A binder for EIIBCA-Man from Lachnospiraceae faces a mixed surface at the site considered here. Leucine and valine side chains lie among lysine, glutamate and exposed backbone groups, where helices and loops meet near the start of the chain. Covering nonpolar groups is generally favorable, but any polar group stripped of water along the way needs a new partner.

The target sequence, which may be one domain of the protein, is: MKILCVTKCPTGMVQTYVAAEKLEQAGKKLGVDLSVETQGAMGIQNQFSPEQIDEADYIVIAADVAIDEASRFGNKKLYVTSLEDAIVHPEQILESLTTKSYSYQDAAVSNKKILG

The starting binder is a nanobody (VHH): EVQLVESGGGLVQPGGSLRLSCAASGFDISIFMMSWVRQAPGKGLEWIGRIQGNGSTDYNPSLKSLVTISRDNSKNTLYLQMNSLRAEDTATYYCAKPGPSYDDDEDYSKQKYYWGQGTTVTVSS

Predicted structure:
Amino acid sequence: MKILCVTKCPTGMVQTYVAAEKLEQAGKKLGVDLSVETQGAMGIQNQFSPEQIDEADYIVIAADVAIDEASRFGNKKLYVTSLEDAIVHPEQILESLTTKSYSYQDAAVSNKKILG
Amino acid sequence: EVQLVESGGGLVQPGGSLRLSCAASGFDISIFMMSWVRQAPGKGLEWIGRIQGNGSTDYNPSLKSLVTISRDNSKNTLYLQMNSLRAEDTATYYCAKPGPSYDDDEDYSKQKYYWGQGTTVTVSS
């Protein structure tokens, strides 16, 4: 099972990287196979390859603004949440993937600000 | 809700083999680390091994040659294969899933676990 996470805050600064670190720490603690792409002020770091996206089962979007290249996830299940949620409750996000993740189409309706 | 139900226990002769199952519900078994433990009558818990979300396995060194952990993600089920069973392998066998830590300054070593009710294996002639 492969989980991909995207983080992005309005300034592309501290919260983007803190959320990524929190998600990575939670993954190690729970034994989850995850990778995090940060969309920061210096550009996209750890950008997912098409192969990584194809292999992924769930995508976590922890963002307070529109993420770049959201259409890459068009055939994936998305868990869309705030950066604060990822910073404060990263393990709960991973625990809820199967019940609170939605198709891209459904997630986009409820999260147009984030998924465009 | 998270539920774990072990099955496949029973009476087996020494030298025999047995495969235990752990049916999971309320979560996807392939996301999280899953563990097997056992408790022999009158003794404490003994860790058998684990399988991580990426599929890698680690085993108790004293049991490594006798056990194999696997899963069938389409059935949301964890397995423990045991071979060359001996009387000392008589125990109740449990599967376990890690739970979330509570917030604020908690030690990562204080992991909460969800447990099944267990399945009993008896190795006897």

All structures and binding outcomes described here come from computation, and none has been measured. Numbering is sequential along each chain and follows no antibody scheme.

In the starting model, binder I31 and F32 in CDR1 cover nonpolar target residues. The backbone of binder G53 in CDR2 hydrogen-bonds to that of target M1 and G31, and binder K97 in CDR3 forms a salt bridge with target E95. Each step modifies the template, meaning the best design so far.

## Step 1: Q111A

Binder Q111, in CDR3, rests against target K29. There is reason to expect that Q111A weakens binding. The variant has no reliable docked position, but alanine is plausibly too short to reach the lysine. The template keeps Q111.

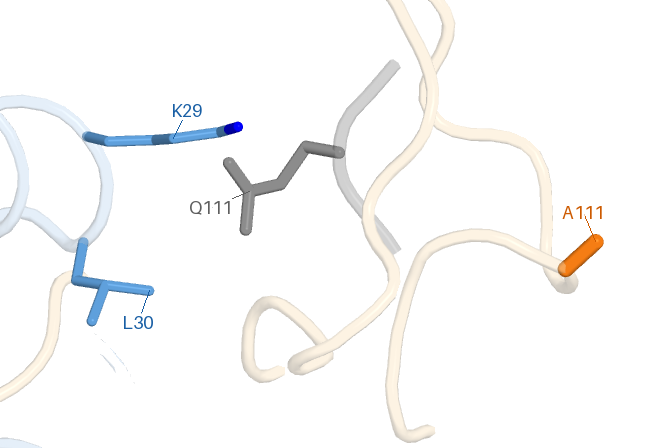
Q111A is overlaid on the template pose near target K29 and L30, with the old side chain gray, the new one orange and target residues blue. Each close-up shows one of several predicted models, with close polar atoms joined by dashes; the text counts only contacts that most of the models share.

## Step 2: S101G

Binder S101, in CDR3, makes a backbone hydrogen bond to target E91. The predicted effect of S101G on binding is unfavorable, and the docking becomes uncertain. Glycine retains the backbone groups, so the cost may come from the missing hydroxyl or a more flexible loop. Serine stays.

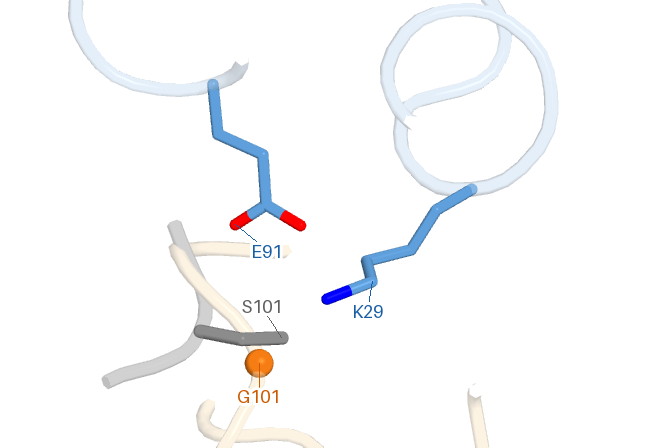
S101G is shown with target K29 and E91.

## Step 3: G99R

Binder G99, in CDR3, only grazes target L30, E91 and E95. Compared with the template, G99R is predicted to enhance affinity greatly. The arginine itself merely brushes target L30 and E91. Elsewhere, binder P100 gains contact with target E91, while binder Y108 leaves target K29.

These contacts do not explain so large a gain. A positive charge may suit the nearby glutamates, or replacing glycine may steady the loop. G99R enters the template.

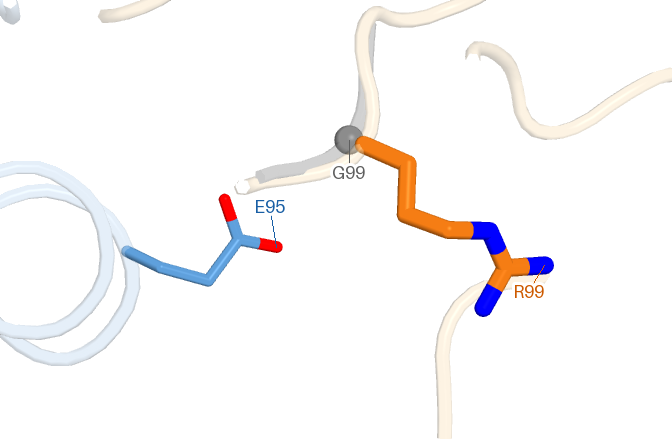
G99R is shown with target E95.

## Step 4: I31W

Binder I31, in CDR1, lies against target M1 and V32. Introduced into the binder, I31W gives a severely compromised predicted affinity. No dependable complex emerges, which suggests that the indole ring, although largely nonpolar, is too bulky here. Isoleucine is retained.

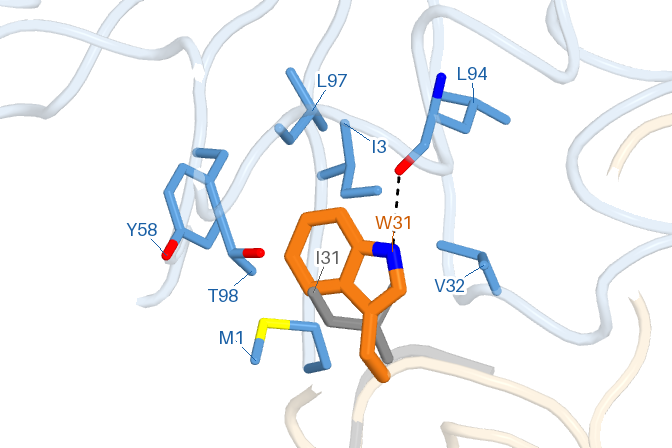
I31W is shown among target residues including M1, V32, Y58 and L97.

## Step 5: F32L

Binder F32, in CDR1, sits against target L30, V32, L94 and E95. F32L is expected to make binding much weaker, and it leaves the binder's placement unresolved. Leucine is also hydrophobic, so this patch probably needs the size and flat shape of the ring. The template is unchanged.

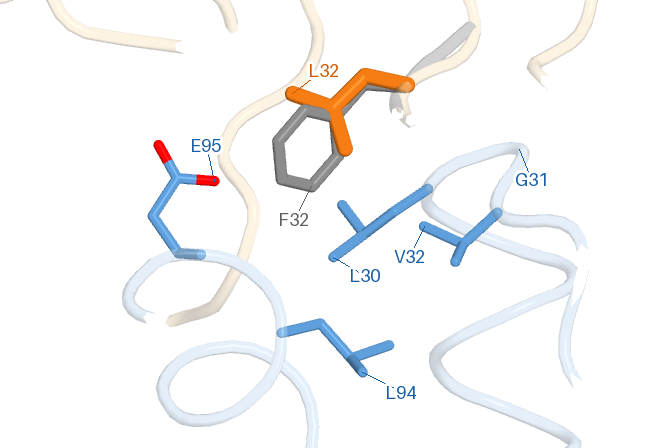
F32L is overlaid on the template pose beside target L30, V32, L94 and E95.

## Step 6: P100F

Binder P100, in CDR3, contacts the target helix at E91 and E95. The computed effect of P100F on binding is strongly unfavorable, with no trustworthy arrangement to inspect. Phenylalanine adds bulk and removes proline's backbone constraint, and either change could disturb the fit. Proline stays.

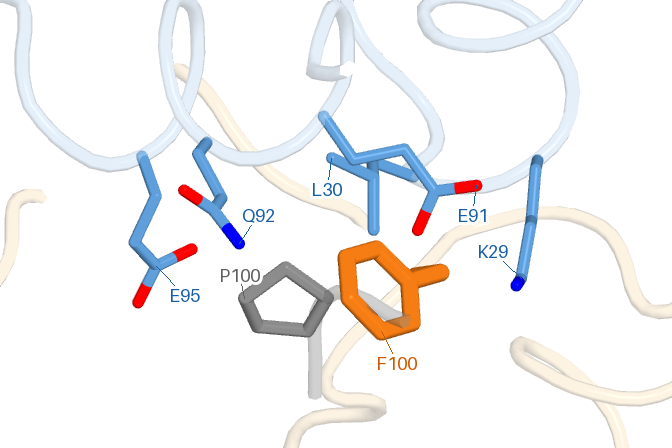
P100F is overlaid on the template pose near target E91, Q92 and E95.

## Step 7: I31V

This substitution removes a carbon from binder I31, which touches target M1 and V32. Relative to the template, I31V is predicted to reduce affinity. Valine keeps those partners and adds target T98, so the contacts alone do not explain the decline. Taken with I31W, it suggests a space that isoleucine fills well, and the template keeps I31.

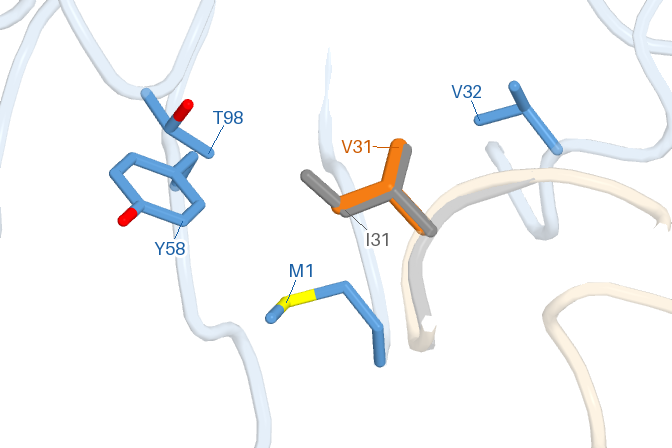
I31V is shown with target M1, V32, Y58 and T98.

## Step 8: F32E

A carboxylate side chain replaces binder F32, whose ring meets target L30, V32, L94 and E95. With F32E, modelled affinity falls sharply and no clear binding mode remains. The likely costs are burying a charge among nonpolar groups and repelling target E95. The substitution is dropped.

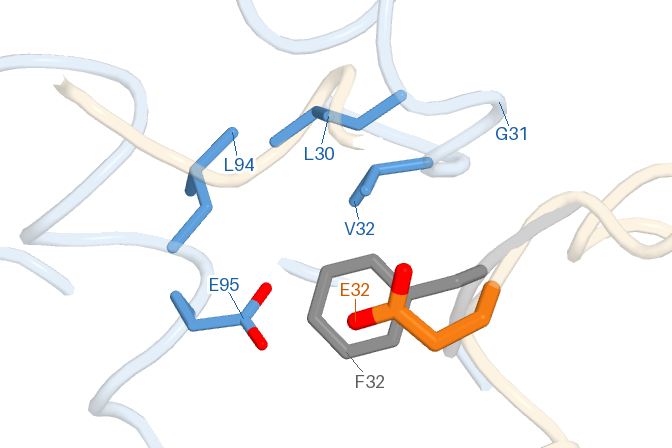
F32E is overlaid on the template pose beside target L30, V32, L94 and E95.

## Step 9: P98W+Y102L

In CDR3, binder P98 rests on target L30, and binder Y102 just reaches target Q92. There is reason to expect much weaker binding from P98W+Y102L. The variant cannot be placed reliably. Tryptophan may crowd the interface or reshape the loop, but the paired change cannot assign responsibility. Neither substitution is kept.

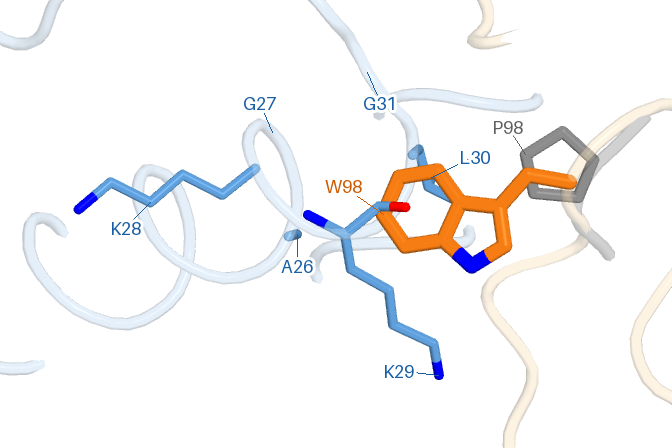
P98W is overlaid on the template pose near target K29, L30 and G31.

## Step 10: F32H

Histidine puts a different aromatic ring where binder F32 contacts target L30, V32, L94 and E95. The prediction for F32H is a large loss of binding, with an ill-defined complex. Imidazole is smaller and more polar than phenyl, so aromaticity alone appears insufficient. F32 remains.

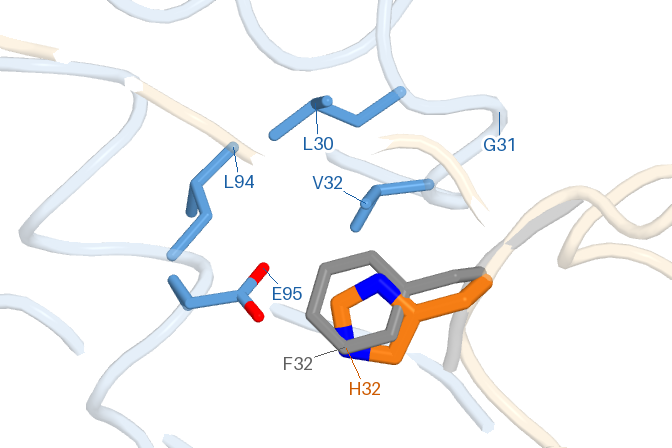
F32H is overlaid on the template pose beside target L30, V32, L94 and E95.

## Step 11: S30G+M33Y

In CDR1, binder S30 touches target M1, and binder M33 shares a backbone hydrogen bond with target L30. Compared with the template, S30G+M33Y is predicted to raise affinity greatly.

Binder G30 now bonds backbone to backbone with target M1. Binder Y33 preserves the bond to target L30 and lies against target L30 and G31. Nearby, binder D28 gains contact with target M1 and hydrogen bonds to target Y58 and T98, while binder I31 loses contact with target M1.

Glycine may let the loop settle closer while tyrosine supplies a broad packing face, although their contributions cannot be separated. Both join G99R in the template.

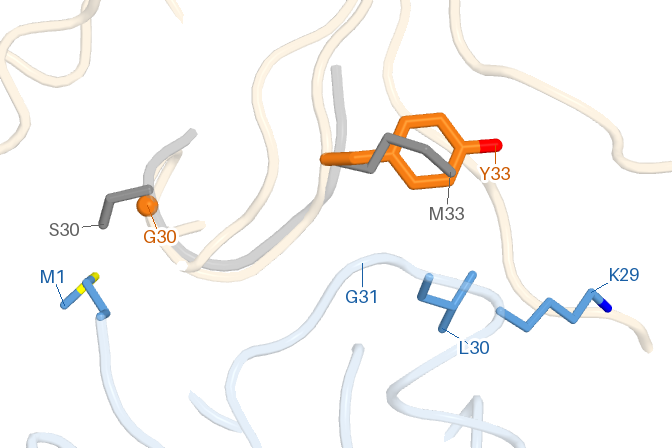
S30G+M33Y is shown with target M1, K29, L30 and G31.

## Step 12: P98K

Binder P98 still rests on target L30. Introduced into the new template, P98K gives a much lower predicted affinity. Lysine also contacts target L30, and binder I31 regains target M1, so the contacts offer no clear explanation. Lost proline rigidity, a change shared with P98W, is one possibility. P98 is retained.

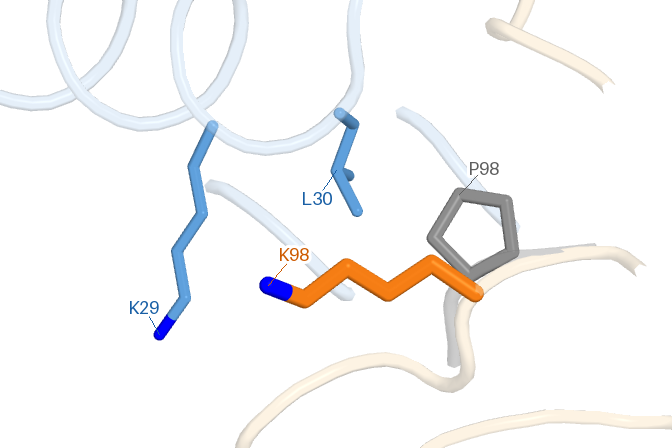
P98K is shown with target K29 and L30.

## Step 13: G30M+G53L

Binder G30 makes a backbone hydrogen bond with target M1, as binder G53 does with target M1 and G31. G30M+G53L is expected to weaken binding greatly, and it yields no convincing docked structure. Large side chains probably obstruct the close approach of the backbones, though either substitution could be responsible. Both glycines stay.

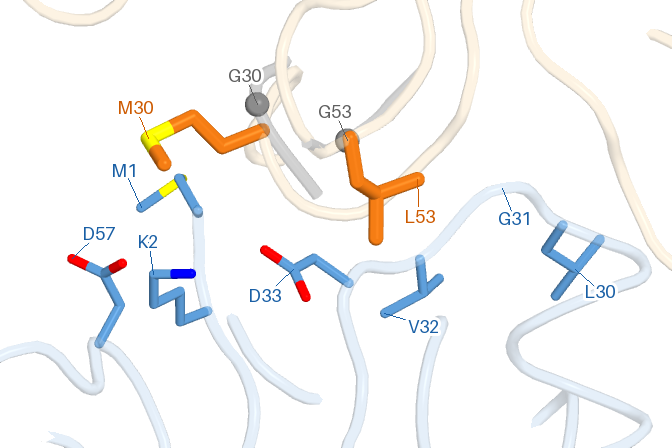
G30M+G53L is overlaid on the template pose near target M1, G31, V32 and D33.

## Step 14: S101D

Binder S101 now hydrogen-bonds to target K29, besides its backbone bond to target E91. The modelled effect of S101D on binding is strongly unfavorable, and the new contacts are uncertain. Aspartate could in principle pair with the lysine, but repulsion from the glutamate may dominate. Together with S101G, this points toward a small, neutral hydrogen-bonding group. Serine stays.

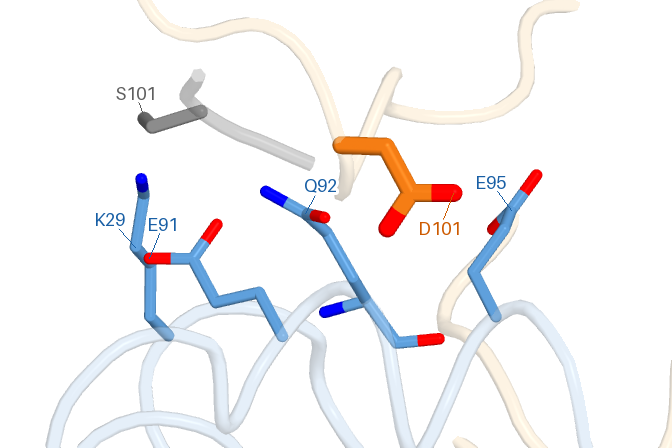
S101D is overlaid on the template pose near target K29, E91, Q92 and E95.

## Step 15: Y102L+Y114D

In CDR3, binder Y102 now leans on target Q92, while binder Y114 skims target E95. Against the template, Y102L+Y114D is predicted to reduce affinity greatly.

Neither new residue holds a consistent target contact, and the binder shifts. Binder D28 loses a hydrogen bond to target T98, and binder I31 parts from target Y58. Repulsion between the new aspartate and target E95 may contribute, but that effect is not isolated. The pair is discarded.

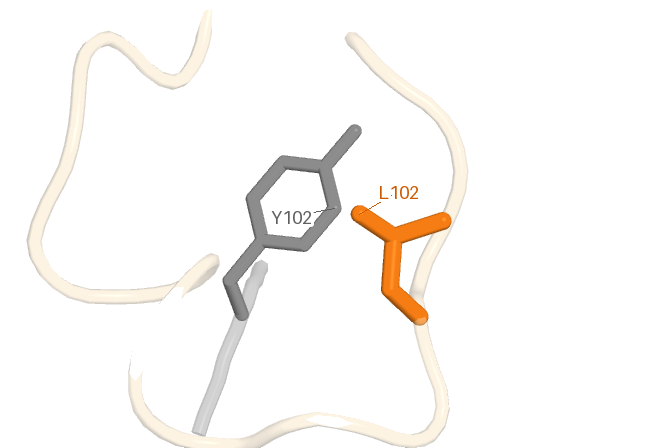
Y102L is shown with the old binder overlaid on the new pose and no target residue close enough to draw.

## Step 16: Y102N

Here binder Y102, which contacts target Q92, is changed alone. With Y102N, predicted affinity is roughly conserved. Asparagine makes no lasting target contact, so the tyrosine's packing seems dispensable. This casts suspicion on P98W and Y114D in the earlier pairs, although leucine need not behave like asparagine. The template keeps Y102.

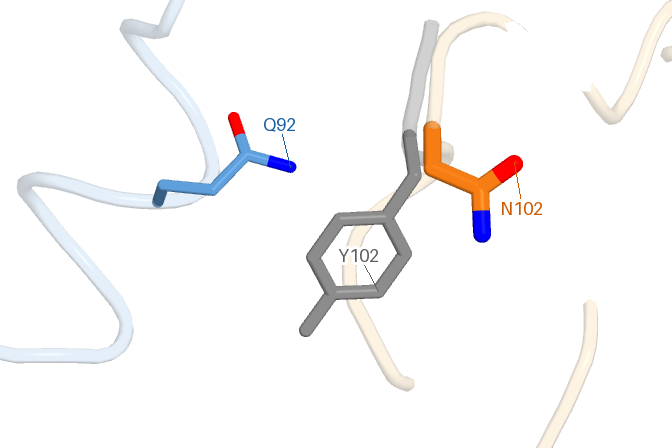
Y102N is shown with target Q92.

## Step 17: D28K+Y33W

In CDR1, binder D28 touches target M1 and hydrogen-bonds to target Y58 and T98. Binder Y33 covers target L30 and G31, with a backbone bond to the former. There is reason to expect far weaker binding from D28K+Y33W, for which no reliable complex appears. Lysine cannot accept hydrogen bonds as aspartate does, and tryptophan may be too large, but the causes remain entangled. Neither is adopted.

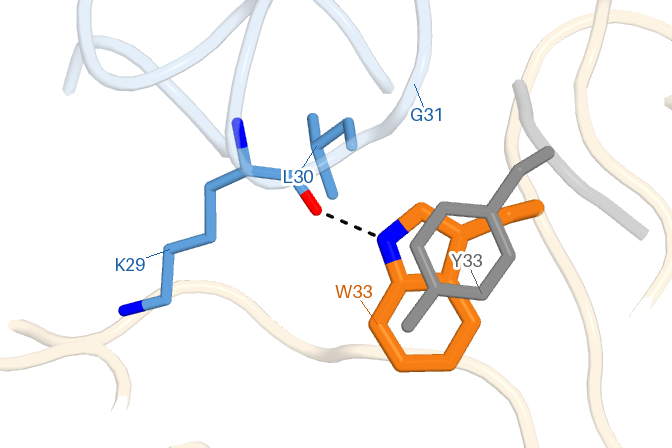
Y33W is shown with target K29, L30 and G31.

## Step 18: F32Y

Tyrosine adds only a hydroxyl to binder F32, the ring set against target L30, V32, L94 and E95. The predicted effect of F32Y on binding is strongly unfavorable, and the docking is unresolved. The hydroxyl may lack room or a hydrogen-bond partner. Along with leucine, glutamate and histidine, this suggests a patch selective for both shape and nonpolarity. F32 stays.

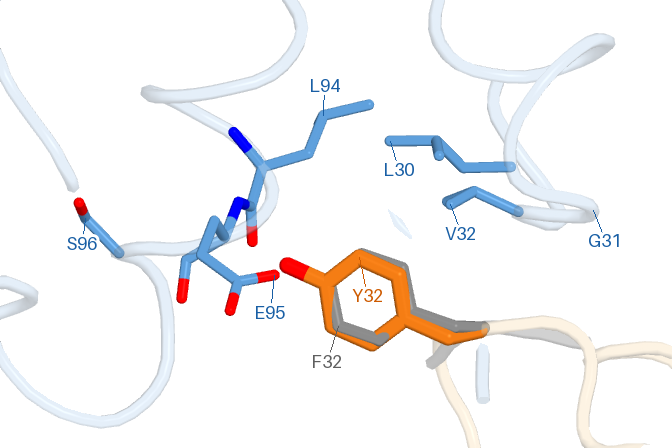
F32Y is overlaid on the template pose beside target L30, V32, L94 and E95.

## The resulting design

The best design overall carries S30G+M33Y+G99R. Its interface is modelled with confidence, and it is predicted to bind far better than the starting nanobody.

Its sequence is: EVQLVESGGGLVQPGGSLRLSCAASGFDIGIFYMSWVRQAPGKGLEWIGRIQGNGSTDYNPSLKSLVTISRDNSKNTLYLQMNSLRAEDTATYYCAKPRPSYDDDEDYSKQKYYWGQGTTVTVSS

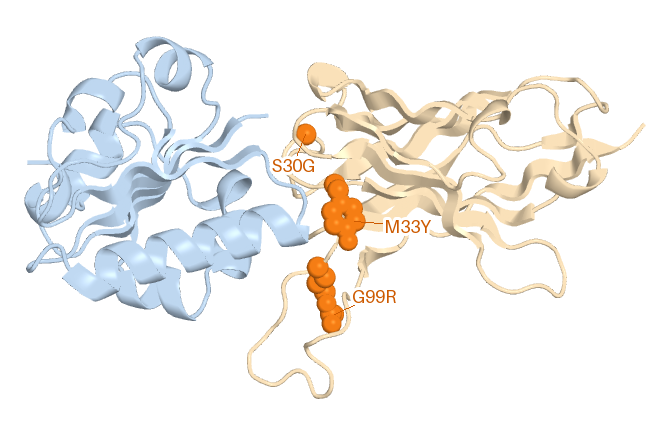
The final complex shows the target in pale blue and the binder in pale orange, with side chains that differ from the start as orange spheres.

The predictions favor a closely fitted nonpolar center, with binder F32 against target L30, V32 and L94, and binder I31 against target V32 and Y58. Around it, they favor backbone pairing with target M1, L30 and G31, supplied by binder G30, Y33 and G53, together with a hydrogen-bond acceptor, binder D28, facing target Y58 and T98. The side-chain preferences at these surrounding positions rest on paired substitutions.

In CDR3, the favored binder keeps prolines at 98 and 100, a small neutral hydroxyl at 101 and glutamine at 111. It presents positive charge near target E91 and E95, through R99 and the modelled K97 salt bridge, which no step tests. Position 102 tolerates asparagine.

The predictions argue against resizing binder residue 31, changing the shape or polarity of residue 32, or replacing the CDR3 prolines. They also discourage acidic side chains near the target's glutamates and, more tentatively, bulk in place of the glycines where the backbones meet.